# Reshaping a minibinder against holo-[acyl-carrier-protein] synthase

Our target is holo-[acyl-carrier-protein] synthase from a Clostridiales bacterium: MIANGVDIVSIRRVEEACARSGEAFWRRVLSEEERAIIPRNDKRKTEFLAGRFAAKEAVSKALGTGIGGEGVAMTDMKILAKENGAPYVLLSGRAKEVYERYQGRSISISISHDEGMAVAFCCIEWEKAEGEA

Our starting design is a helical minibinder of 93 residues: SEEERRYRRREIMFLGIFVDEIVDNAKEHYKNKELGKELIKEVLKLYRKKVAELKKTPISEIEKKVDEAFDELDALAEKFVEKYKKEYGEEPQ

The two are predicted to dock like this:
Amino acid sequence: MIANGVDIVSIRRVEEACARSGEAFWRRVLSEEERAIIPRNDKRKTEFLAGRFAAKEAVSKALGTGIGGEGVAMTDMKILAKENGAPYVLLSGRAKEVYERYQGRSISISISHDEGMAVAFCCIEWEKAEGEA
Amino acid sequence: SEEERRYRRREIMFLGIFVDEIVDNAKEHYKNKELGKELIKEVLKLYRKKVAELKKTPISEIEKKVDEAFDELDALAEKFVEKYKKEYGEEPQ
């Protein structure tokens, strides 16, 4: 069984929210591991944040919880980068509990930026079980 | 629509992050505990009022109304910073 989620986010709106809240915004949205890979360039930082925000929304939709549902926090969905730059997700906390409870087989994401928007897609393959679909 | 509800919730979440920062700062950096508690009470009251208004706001006006809410919350926090400075001669640390 396959579940998916998609989200699109205005880079400008994320930038403005971040400017208002400062470093607290980063700490509430990004885990420590994600903060360690924030780009140094200001434009890249904003795109990075918007992309991660969209990705976490997409993951939460694919999990079936949404952000905050069943206690799933944004920092529970870590969006990291492979050596080639491709994003991948590691789940922790409540997000991991949901994924394991329904026997997730695989989770994948894709992130793109264009025209001032960030878009993210998430696909989760669930172990098929009678009456759980 | 579901997309409109999600967009509205995202904007409200941005506002909530700002409010949480004000609350945390009042708890951690206000030497005057009663002034800090008053700030928290006032900020949460204003935040709840703004969220209720935003839930009724047409989607085309959401960004404008959220920006106004940020400004009002910021002004409220600044008012309390000025009260603190009058008592202590410095900003909350």
């Amino acid at each position: 069984m396959i579940a998916n989620g998609v989200d699109i986010v205005s880079i400008r709106r994320v930038e403005e929210a971040c400017a208002r809240s400062g470093e607290a915004f980063w700490r509430r949205v990004l885990s420590e591991e994600e903060r360690a890979i924030i780009p140094r360039n200001d434009k890249r930082k904003t795109e990075f944040l918007a992309g991660r925000f969209a990705a976490k929304e997409a993951v939460s939709k694919a999990l079936g919880t949404g952000i905050g549902g069943e206690g799933v926090a944004m920092t529970d969905m870590k969006i990291l980068a492979k050596e080639n730059g491709a994003p991948y997700v590691l789940l922790s906390g409540r997000a991991k509990e949901v994924y394991e409870r329904y026997q997730g087989r695989s989770i994948s994401i894709s992130i793109s930026h264009d025209e001032g928007m960030a878009v993210a897609f998430c696909c989760i393959e669930w172990e098929k079980a009678e009456g759980e679909a | 629509s579901e997309e409109e509800r999600r967009y509205r919730r995202r904007e409200i979440m941005f506002l909530g992050i700002f409010v949480d920062e004000i609350v945390d700062n009042a708890k951690e950096h206000y030497k005057n505990k009663e002034l800090g508690k008053e700030l928290i009470k006032e900020v949460l009251k204003l935040y709840r009022k703004k969220v209720a208004e935003l839930k009724k706001t047409p989607i085309s006006e959401i960004e404008k109304k959220v920006d106004e809410a940020f400004d009002e919350l910021d002004a409220l926090a600044e008012k309390f910073v000025e009260k603190y400075k009058k008592e202590y001669g410095e900003e909350p640390q």

The site has a nonpolar patch, formed by target Val14, Ala17, Phe25 and Phe53. Around it lie charged target residues, including Asp7, Arg12, Arg13, Arg20, Arg28, Glu57 and Lys61. The binder lays helix 1 across the patch, while its helix 3 faces target Arg12, Arg13 and Arg20.

Every structure and binding outcome here comes from computational prediction, and none is measured. At each step we make one or two swaps in the best design so far, which we call the reference, and compare the two. Residues belong to the binder unless marked as the target's.

## 1. Phe18→Glu

We begin on helix 1 with Phe18→Glu, and predicted affinity decreases. The phenyl ring rests against target Arg20, whereas glutamate hydrogen-bonds to target Ser21. Glu63 also gains a salt bridge to target Arg13. These polar gains fall short, perhaps because position 18 suits a nonpolar side chain better than a charged one. We keep phenylalanine.

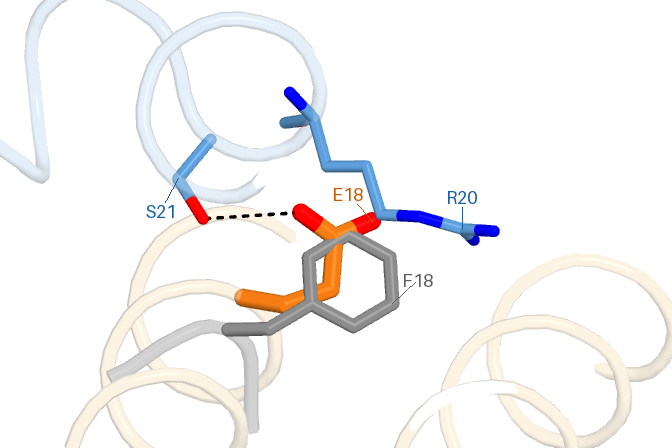
Phe18→Glu beside target Arg20 and Ser21, with the old side chain in gray, the new one in orange and target residues in blue. These views use one predicted model apiece and draw its polar contacts as dashes; some don't hold up in repeat predictions, and the text doesn't count them.

## 2. Glu11→Lys

With Glu11→Lys, on helix 1, predicted affinity decreases sharply. Glutamate forms a salt bridge with target Arg13, and the lysine variant cannot be placed reliably on the target. A likely reason is that reversing the charge turns attraction into repulsion. The reference stands.

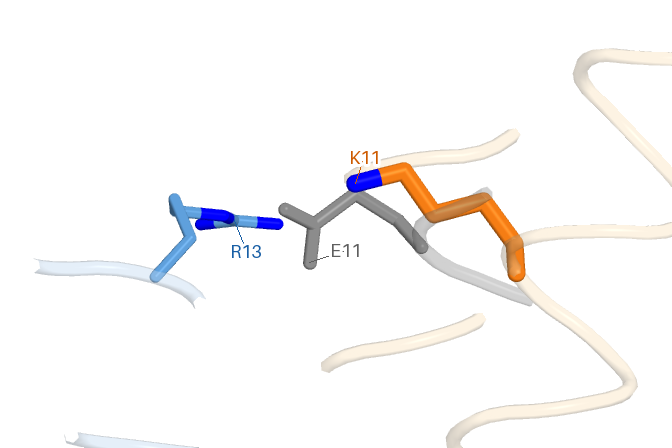
Glu11→Lys, shown with target Arg13.

## 3. Phe70→Met

On helix 3, Phe70→Met increases predicted affinity. Both side chains lie against target Arg20, but salt bridges appear elsewhere: Asp24 with target Arg27, Glu63 with target Arg13, and Asp74 with target Arg20. The slimmer, more flexible methionine may let the binder settle better among these arginines. This variant becomes the reference.

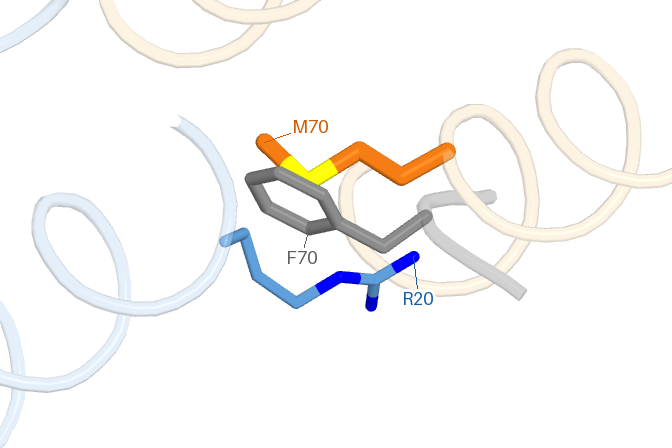
Phe70→Met next to target Arg20.

## 4. Val66→Trp

A turn away, we try Val66→Trp, and predicted affinity decreases. Valine only grazes target Arg13, while tryptophan reaches target Ala17 and Arg20. Glu21 gains salt bridges, but Ile17 leaves target Ala24, and Phe18 loses its packing against target Arg20 and its backbone hydrogen bond with target Ser21. The large ring seems to make room at its neighbors' expense, so valine stays.

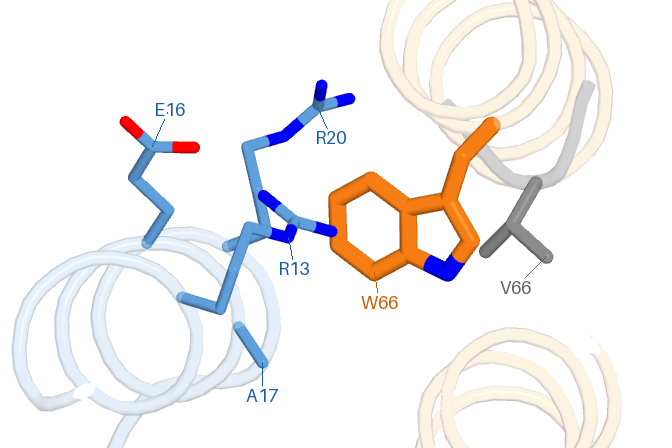
Val66→Trp among target Arg13, Glu16, Ala17 and Arg20.

## 5. Met13→Pro/Glu63→Asp

Met13→Pro/Glu63→Asp brings a large decrease in predicted affinity. In the reference, Met13 touches target Phe53 and Met74, and Glu63 pairs with target Arg12 and Arg13. The variant has no dependable bound structure. Proline could distort helix 1, and aspartate could be too short for the arginines, but we cannot separate these effects. Neither swap is kept.

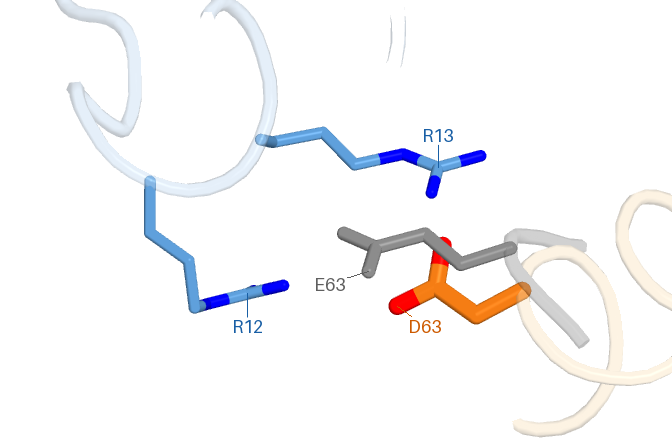
Glu63→Asp with target Arg12 and Arg13, the variant overlaid on the earlier design's pose.

## 6. Phe14→Trp/Glu63→Tyr

Next is Phe14→Trp/Glu63→Tyr, for which predicted affinity decreases steeply. Phe14 sits on target Ala17, Phe25 and Phe53, and tryptophan extends to target Val9, Arg13 and Val14 as well. Tyr63 still leans on target Arg13 but gives up glutamate's salt bridges, and Asp67 loses its own bridge to that arginine. Crowding or lost charge pairing could be responsible, and we discard both swaps.

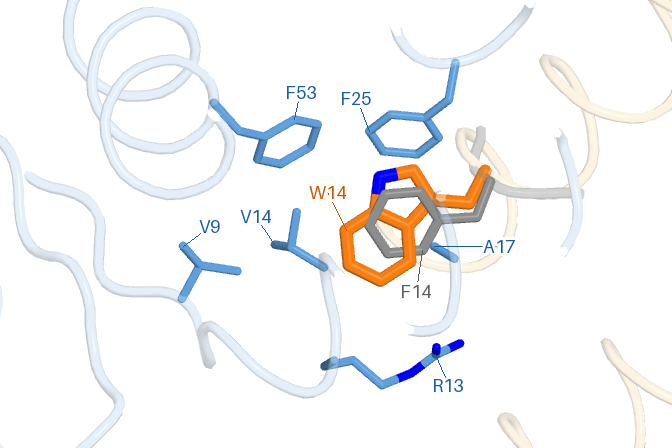
Phe14→Trp amid target Val9, Arg13, Val14, Ala17, Phe25 and Phe53.

## 7. Glu42→Lys

Glu42→Lys leaves predicted affinity essentially unchanged. This position is on helix 2, where neither side chain makes lasting contact with the target. That is probably why the same charge reversal matters so much less here than at position 11. The reference stays.

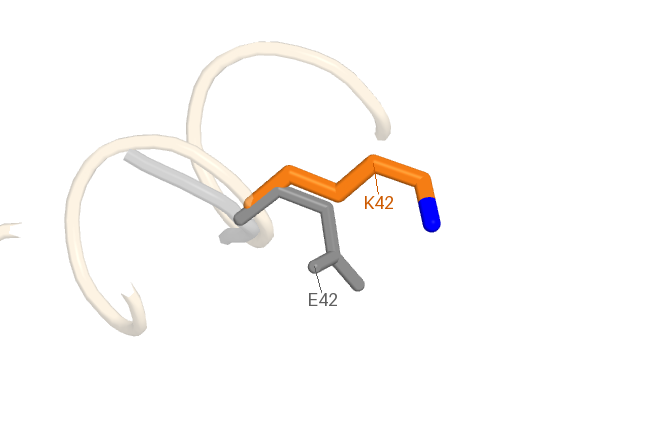
Glu42→Lys, with no target residue near enough to draw.

## 8. Arg10→Tyr

Back on helix 1, Arg10→Tyr decreases predicted affinity. Arginine forms salt bridges with target Asp7 and Glu57 while lying along target Val9 and Phe53. Tyrosine preserves that packing and hydrogen-bonds to target Asp7, but it is neutral. Some other contacts go too, including Glu63's bridge to target Arg13. The target's acidic pair appears to favor a positive partner, and we retain arginine.

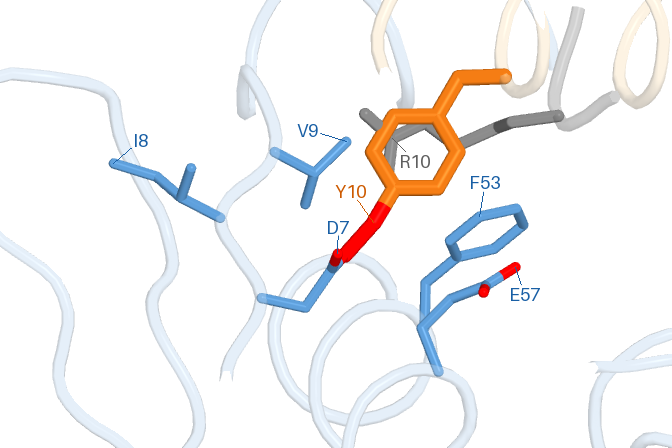
Arg10→Tyr with target Asp7, Ile8, Val9, Phe53 and Glu57.

## 9. Phe18→Trp/Glu21→Ile

With Phe18→Trp/Glu21→Ile, both on helix 1, predicted affinity decreases greatly. Trp18 touches target Arg20 and Ser21 but lacks the earlier backbone hydrogen bond. Ile21 spreads from target Ala24 onto target Phe25 and Arg28. Meanwhile Arg10 loses target Phe53 and Glu57, and Phe14 loses target Ala17. Added bulk at one end may shift the whole helix. We keep neither swap.

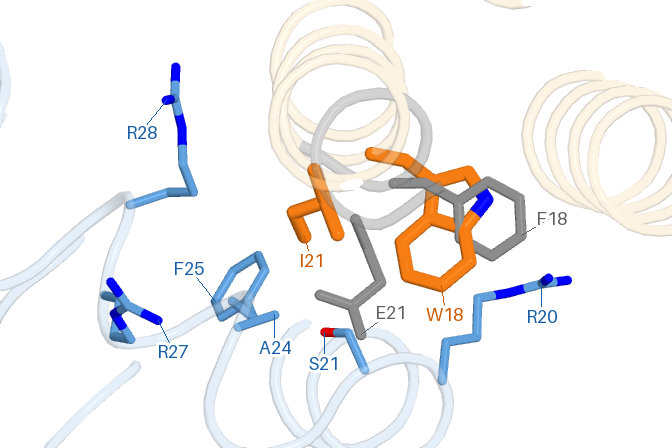
Phe18→Trp/Glu21→Ile facing target Arg20, Ser21, Ala24, Phe25, Arg27 and Arg28.

## 10. Glu21→Gln/His29→Lys

With Glu21→Gln/His29→Lys, also on helix 1, predicted affinity increases. Glutamine keeps glutamate's contact with target Ala24, adds one with target Ser21, and hydrogen-bonds to the backbone of target Ala24. Its amide can donate a hydrogen bond, which a carboxylate cannot. Position 29 has no steady contact before or after, so glutamine is the likelier cause, though neither swap is tested alone. Both enter the reference.

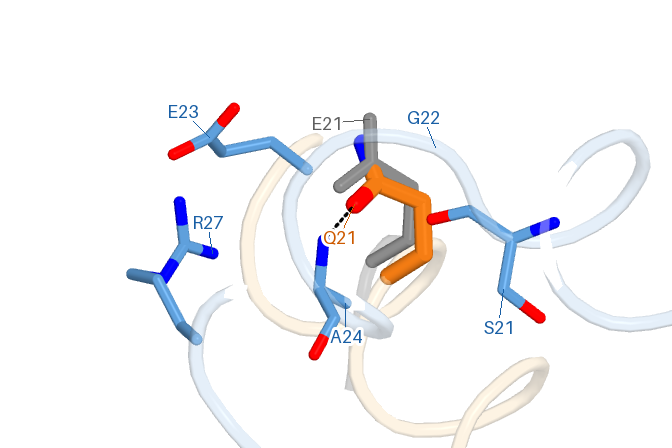
Glu21→Gln near target Ser21, Gly22, Glu23, Ala24 and Arg27.

## 11. Gly16→Ser

Gly16→Ser, in the middle of helix 1, gives an increase in predicted affinity. Glycine hardly reaches target Arg28, whereas serine makes a hydrogen bond to it. That bond plausibly explains the gain, and replacing a flexible glycine may also steady the helix. We carry serine forward.

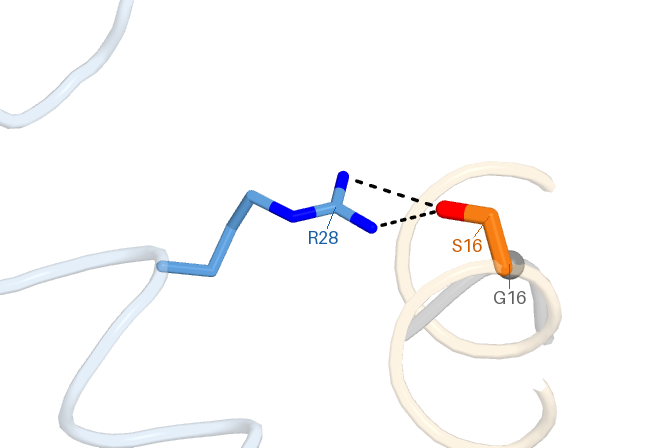
Gly16→Ser alongside target Arg28.

## 12. Asp74→Gln

After Asp74→Gln, on helix 3, predicted affinity holds about level. Aspartate's salt bridge to target Arg20 disappears, and glutamine finds no stable partner on the target. The bridge may be dispensable because Asp71 pairs with the same arginine. The reference keeps aspartate.

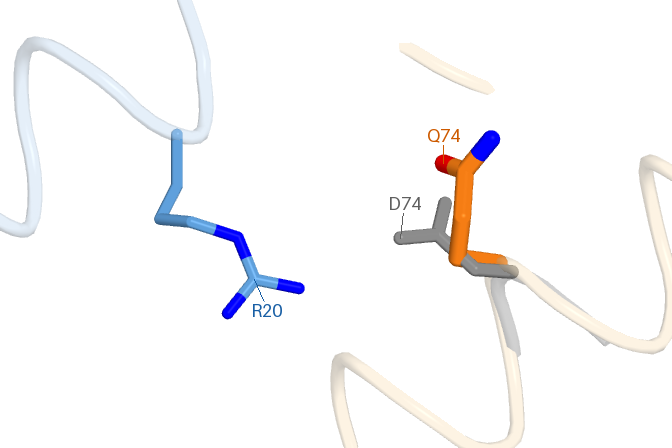
Asp74→Gln, shown with target Arg20.

## 13. Phe14→His

Phe14→His produces a large decrease in predicted affinity. Histidine still meets target Ala17 and Phe53 but loses target Phe25, and a new hydrogen bond from Arg10 to the backbone of target Ile8 does not compensate. A smaller, more polar ring is probably a poor match for this greasy patch. Phenylalanine stays.

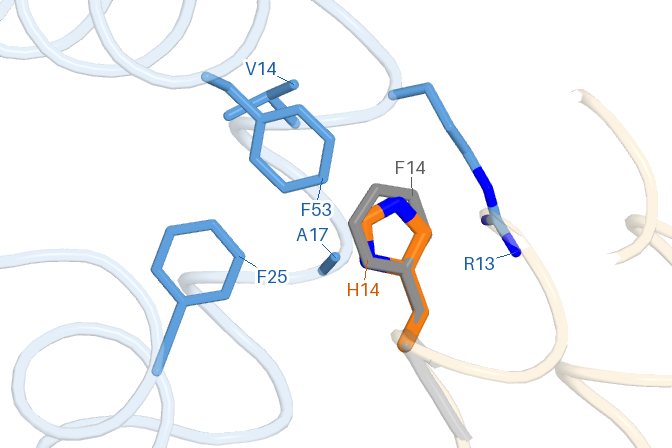
Phe14→His among target Arg13, Val14, Ala17, Phe25 and Phe53.

## 14. Glu3→Gln/Arg9→Gln

Early in helix 1, Glu3→Gln/Arg9→Gln makes little difference to predicted affinity. Position 3 gives up a salt bridge with target Lys61, while position 9 has no persistent contact in either form. An ion pair near the end of a helix may be too exposed and mobile to contribute much. We leave the reference as it is.

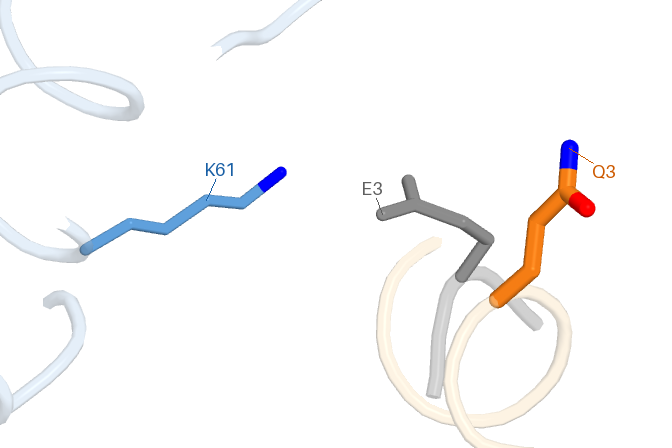
Glu3→Gln beside target Lys61.

## 15. Phe14→Lys

When we try Phe14→Lys, predicted affinity decreases sharply. The ring that covers target Ala17, Phe25 and Phe53 is gone, and no reliable bound arrangement emerges. We have no new contacts to inspect, but burying a charge on a nonpolar patch close to target Arg13 is likely to be costly. The swap is dropped.

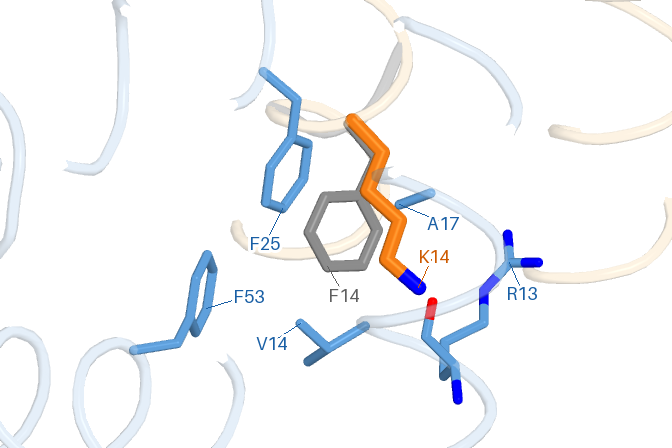
Phe14→Lys overlaid on the earlier design's pose, with target Arg13, Val14, Ala17, Phe25 and Phe53.

## 16. Glu11→Met

Glu11→Met decreases predicted affinity. Methionine rests against target Arg13 in place of the salt bridge, and Glu63 loses its bridge to target Arg12. Together with step 2, this suggests an order at position 11: negative first, then neutral, then positive. Glutamate remains.

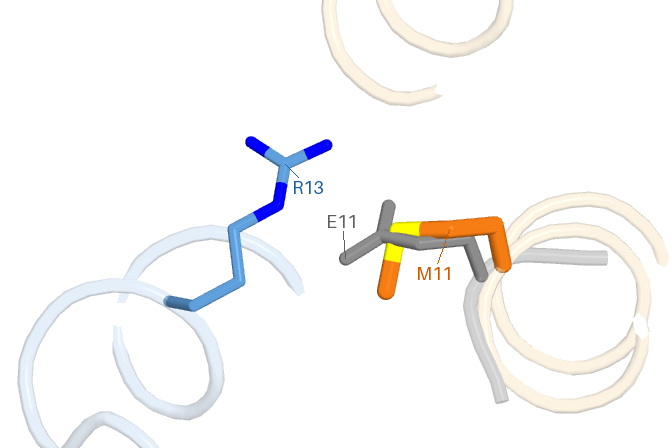
Glu11→Met next to target Arg13.

## 17. Met13→Ile/Asp20→Ser

For Met13→Ile/Asp20→Ser, on helix 1, the decrease in predicted affinity is large. Position 13 trades target Phe53 for target Ile67, and position 20 trades its salt bridge with target Arg28 for a hydrogen bond. Asp24 picks up a bridge to that arginine, but Ser16 and Gln21 lose their hydrogen bonds to the target. Either the branched isoleucine or the missing charge might reseat the helix. Neither swap goes forward.

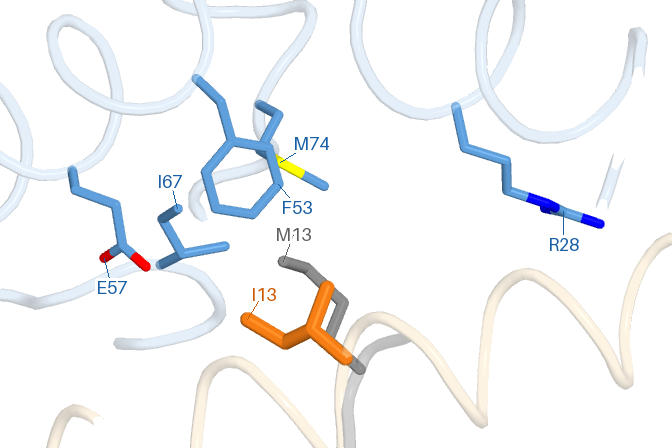
Met13→Ile with target Arg28, Phe53, Glu57, Ile67 and Met74.

## 18. Phe14→Leu/Asp67→Glu

With Phe14→Leu/Asp67→Glu, predicted affinity decreases. Leucine touches target Arg13, Ala17 and Phe53 but, like histidine, misses target Phe25. On helix 3, Glu67 keeps the bridge to target Arg13, adds one to target Arg20, and remains near the like charge of target Glu16. Lost aromatic packing is a plausible cause, although the paired swaps leave that open. The reference holds.

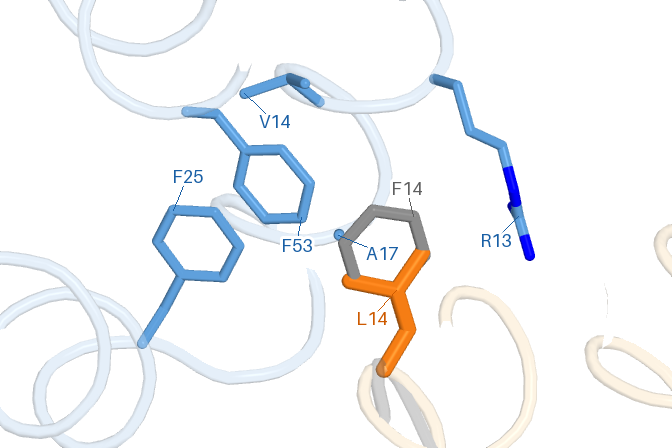
Phe14→Leu amid target Arg13, Val14, Ala17, Phe25 and Phe53.

## 19. Phe18→Leu

Phe18→Leu leaves predicted affinity about the same. Leucine keeps the backbone hydrogen bond with target Ser21 but no longer lies against target Arg20. Elsewhere, Ile17 meets target Ser21, and Met70 gains a backbone hydrogen bond with target Arg20. An aromatic ring thus seems optional here, but with no clear gain we keep phenylalanine.

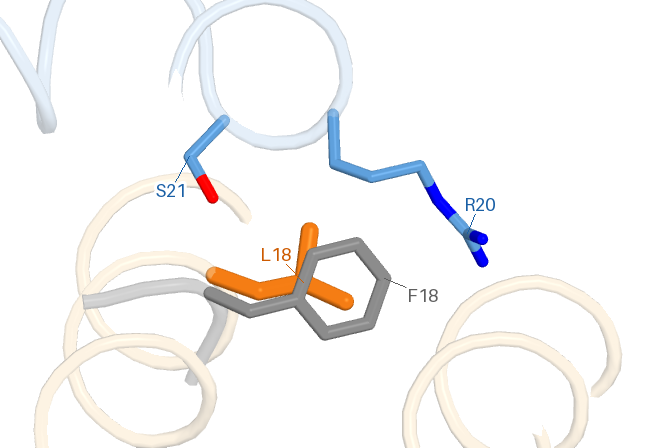
Phe18→Leu beside target Arg20 and Ser21.

## The resulting design

The best design overall is the reference from step 11, carrying Gly16→Ser/Glu21→Gln/His29→Lys/Phe70→Met. Its predicted affinity is far higher than the starting design's, and its interface is modelled with confidence.

Here is its sequence: SEEERRYRRREIMFLSIFVDQIVDNAKEKYKNKELGKELIKEVLKLYRKKVAELKKTPISEIEKKVDEAMDELDALAEKFVEKYKKEYGEEPQ

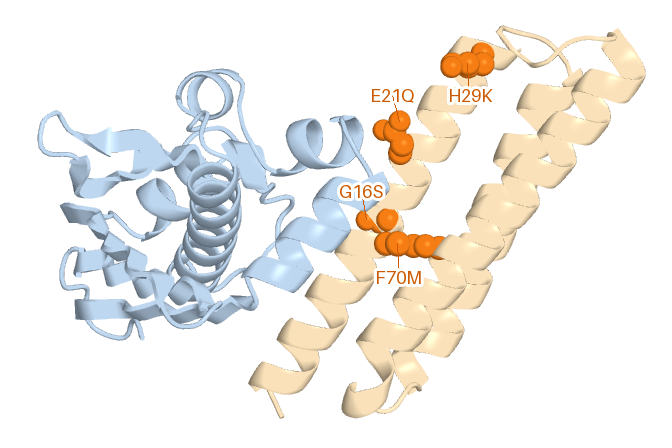
The whole final complex, with the target in pale blue, the binder in pale orange and side chains that differ from the start as orange spheres.

## What this target wants from a binder

The predictions favor a helix that covers the nonpolar patch, with phenylalanine at position 14 spanning target Ala17, Phe25 and Phe53, flanked by Met13 and Ile17. Histidine or lysine at 14 sharply lowers predicted affinity. Tryptophan and leucine also fare worse, though each is tried only with a second swap.

Around that center, they favor complementary charges: arginine at 10 for target Asp7 and Glu57, and glutamate at 11 for target Arg13. Acidic residues at 20, 63, 67 and 71 also pair with target arginines, but their separate contributions are untested. The salt bridges from positions 3 and 74 appear expendable.

At the edges, the predictions favor modest side chains: serine at 16 to hydrogen-bond with target Arg28, flexible methionine at 70 against target Arg20, and probably glutamine at 21 for the backbone of target Ala24. Position 18 accepts either phenylalanine or leucine.

They argue against polar residues at 14, glutamate at 18, removing the charge at 10 or 11, and tryptophan at 66. Proline within helix 1 is suspect as well. Extra bulk deserves particular caution, because in these models a larger side chain repeatedly gains contacts of its own while other residues lose theirs.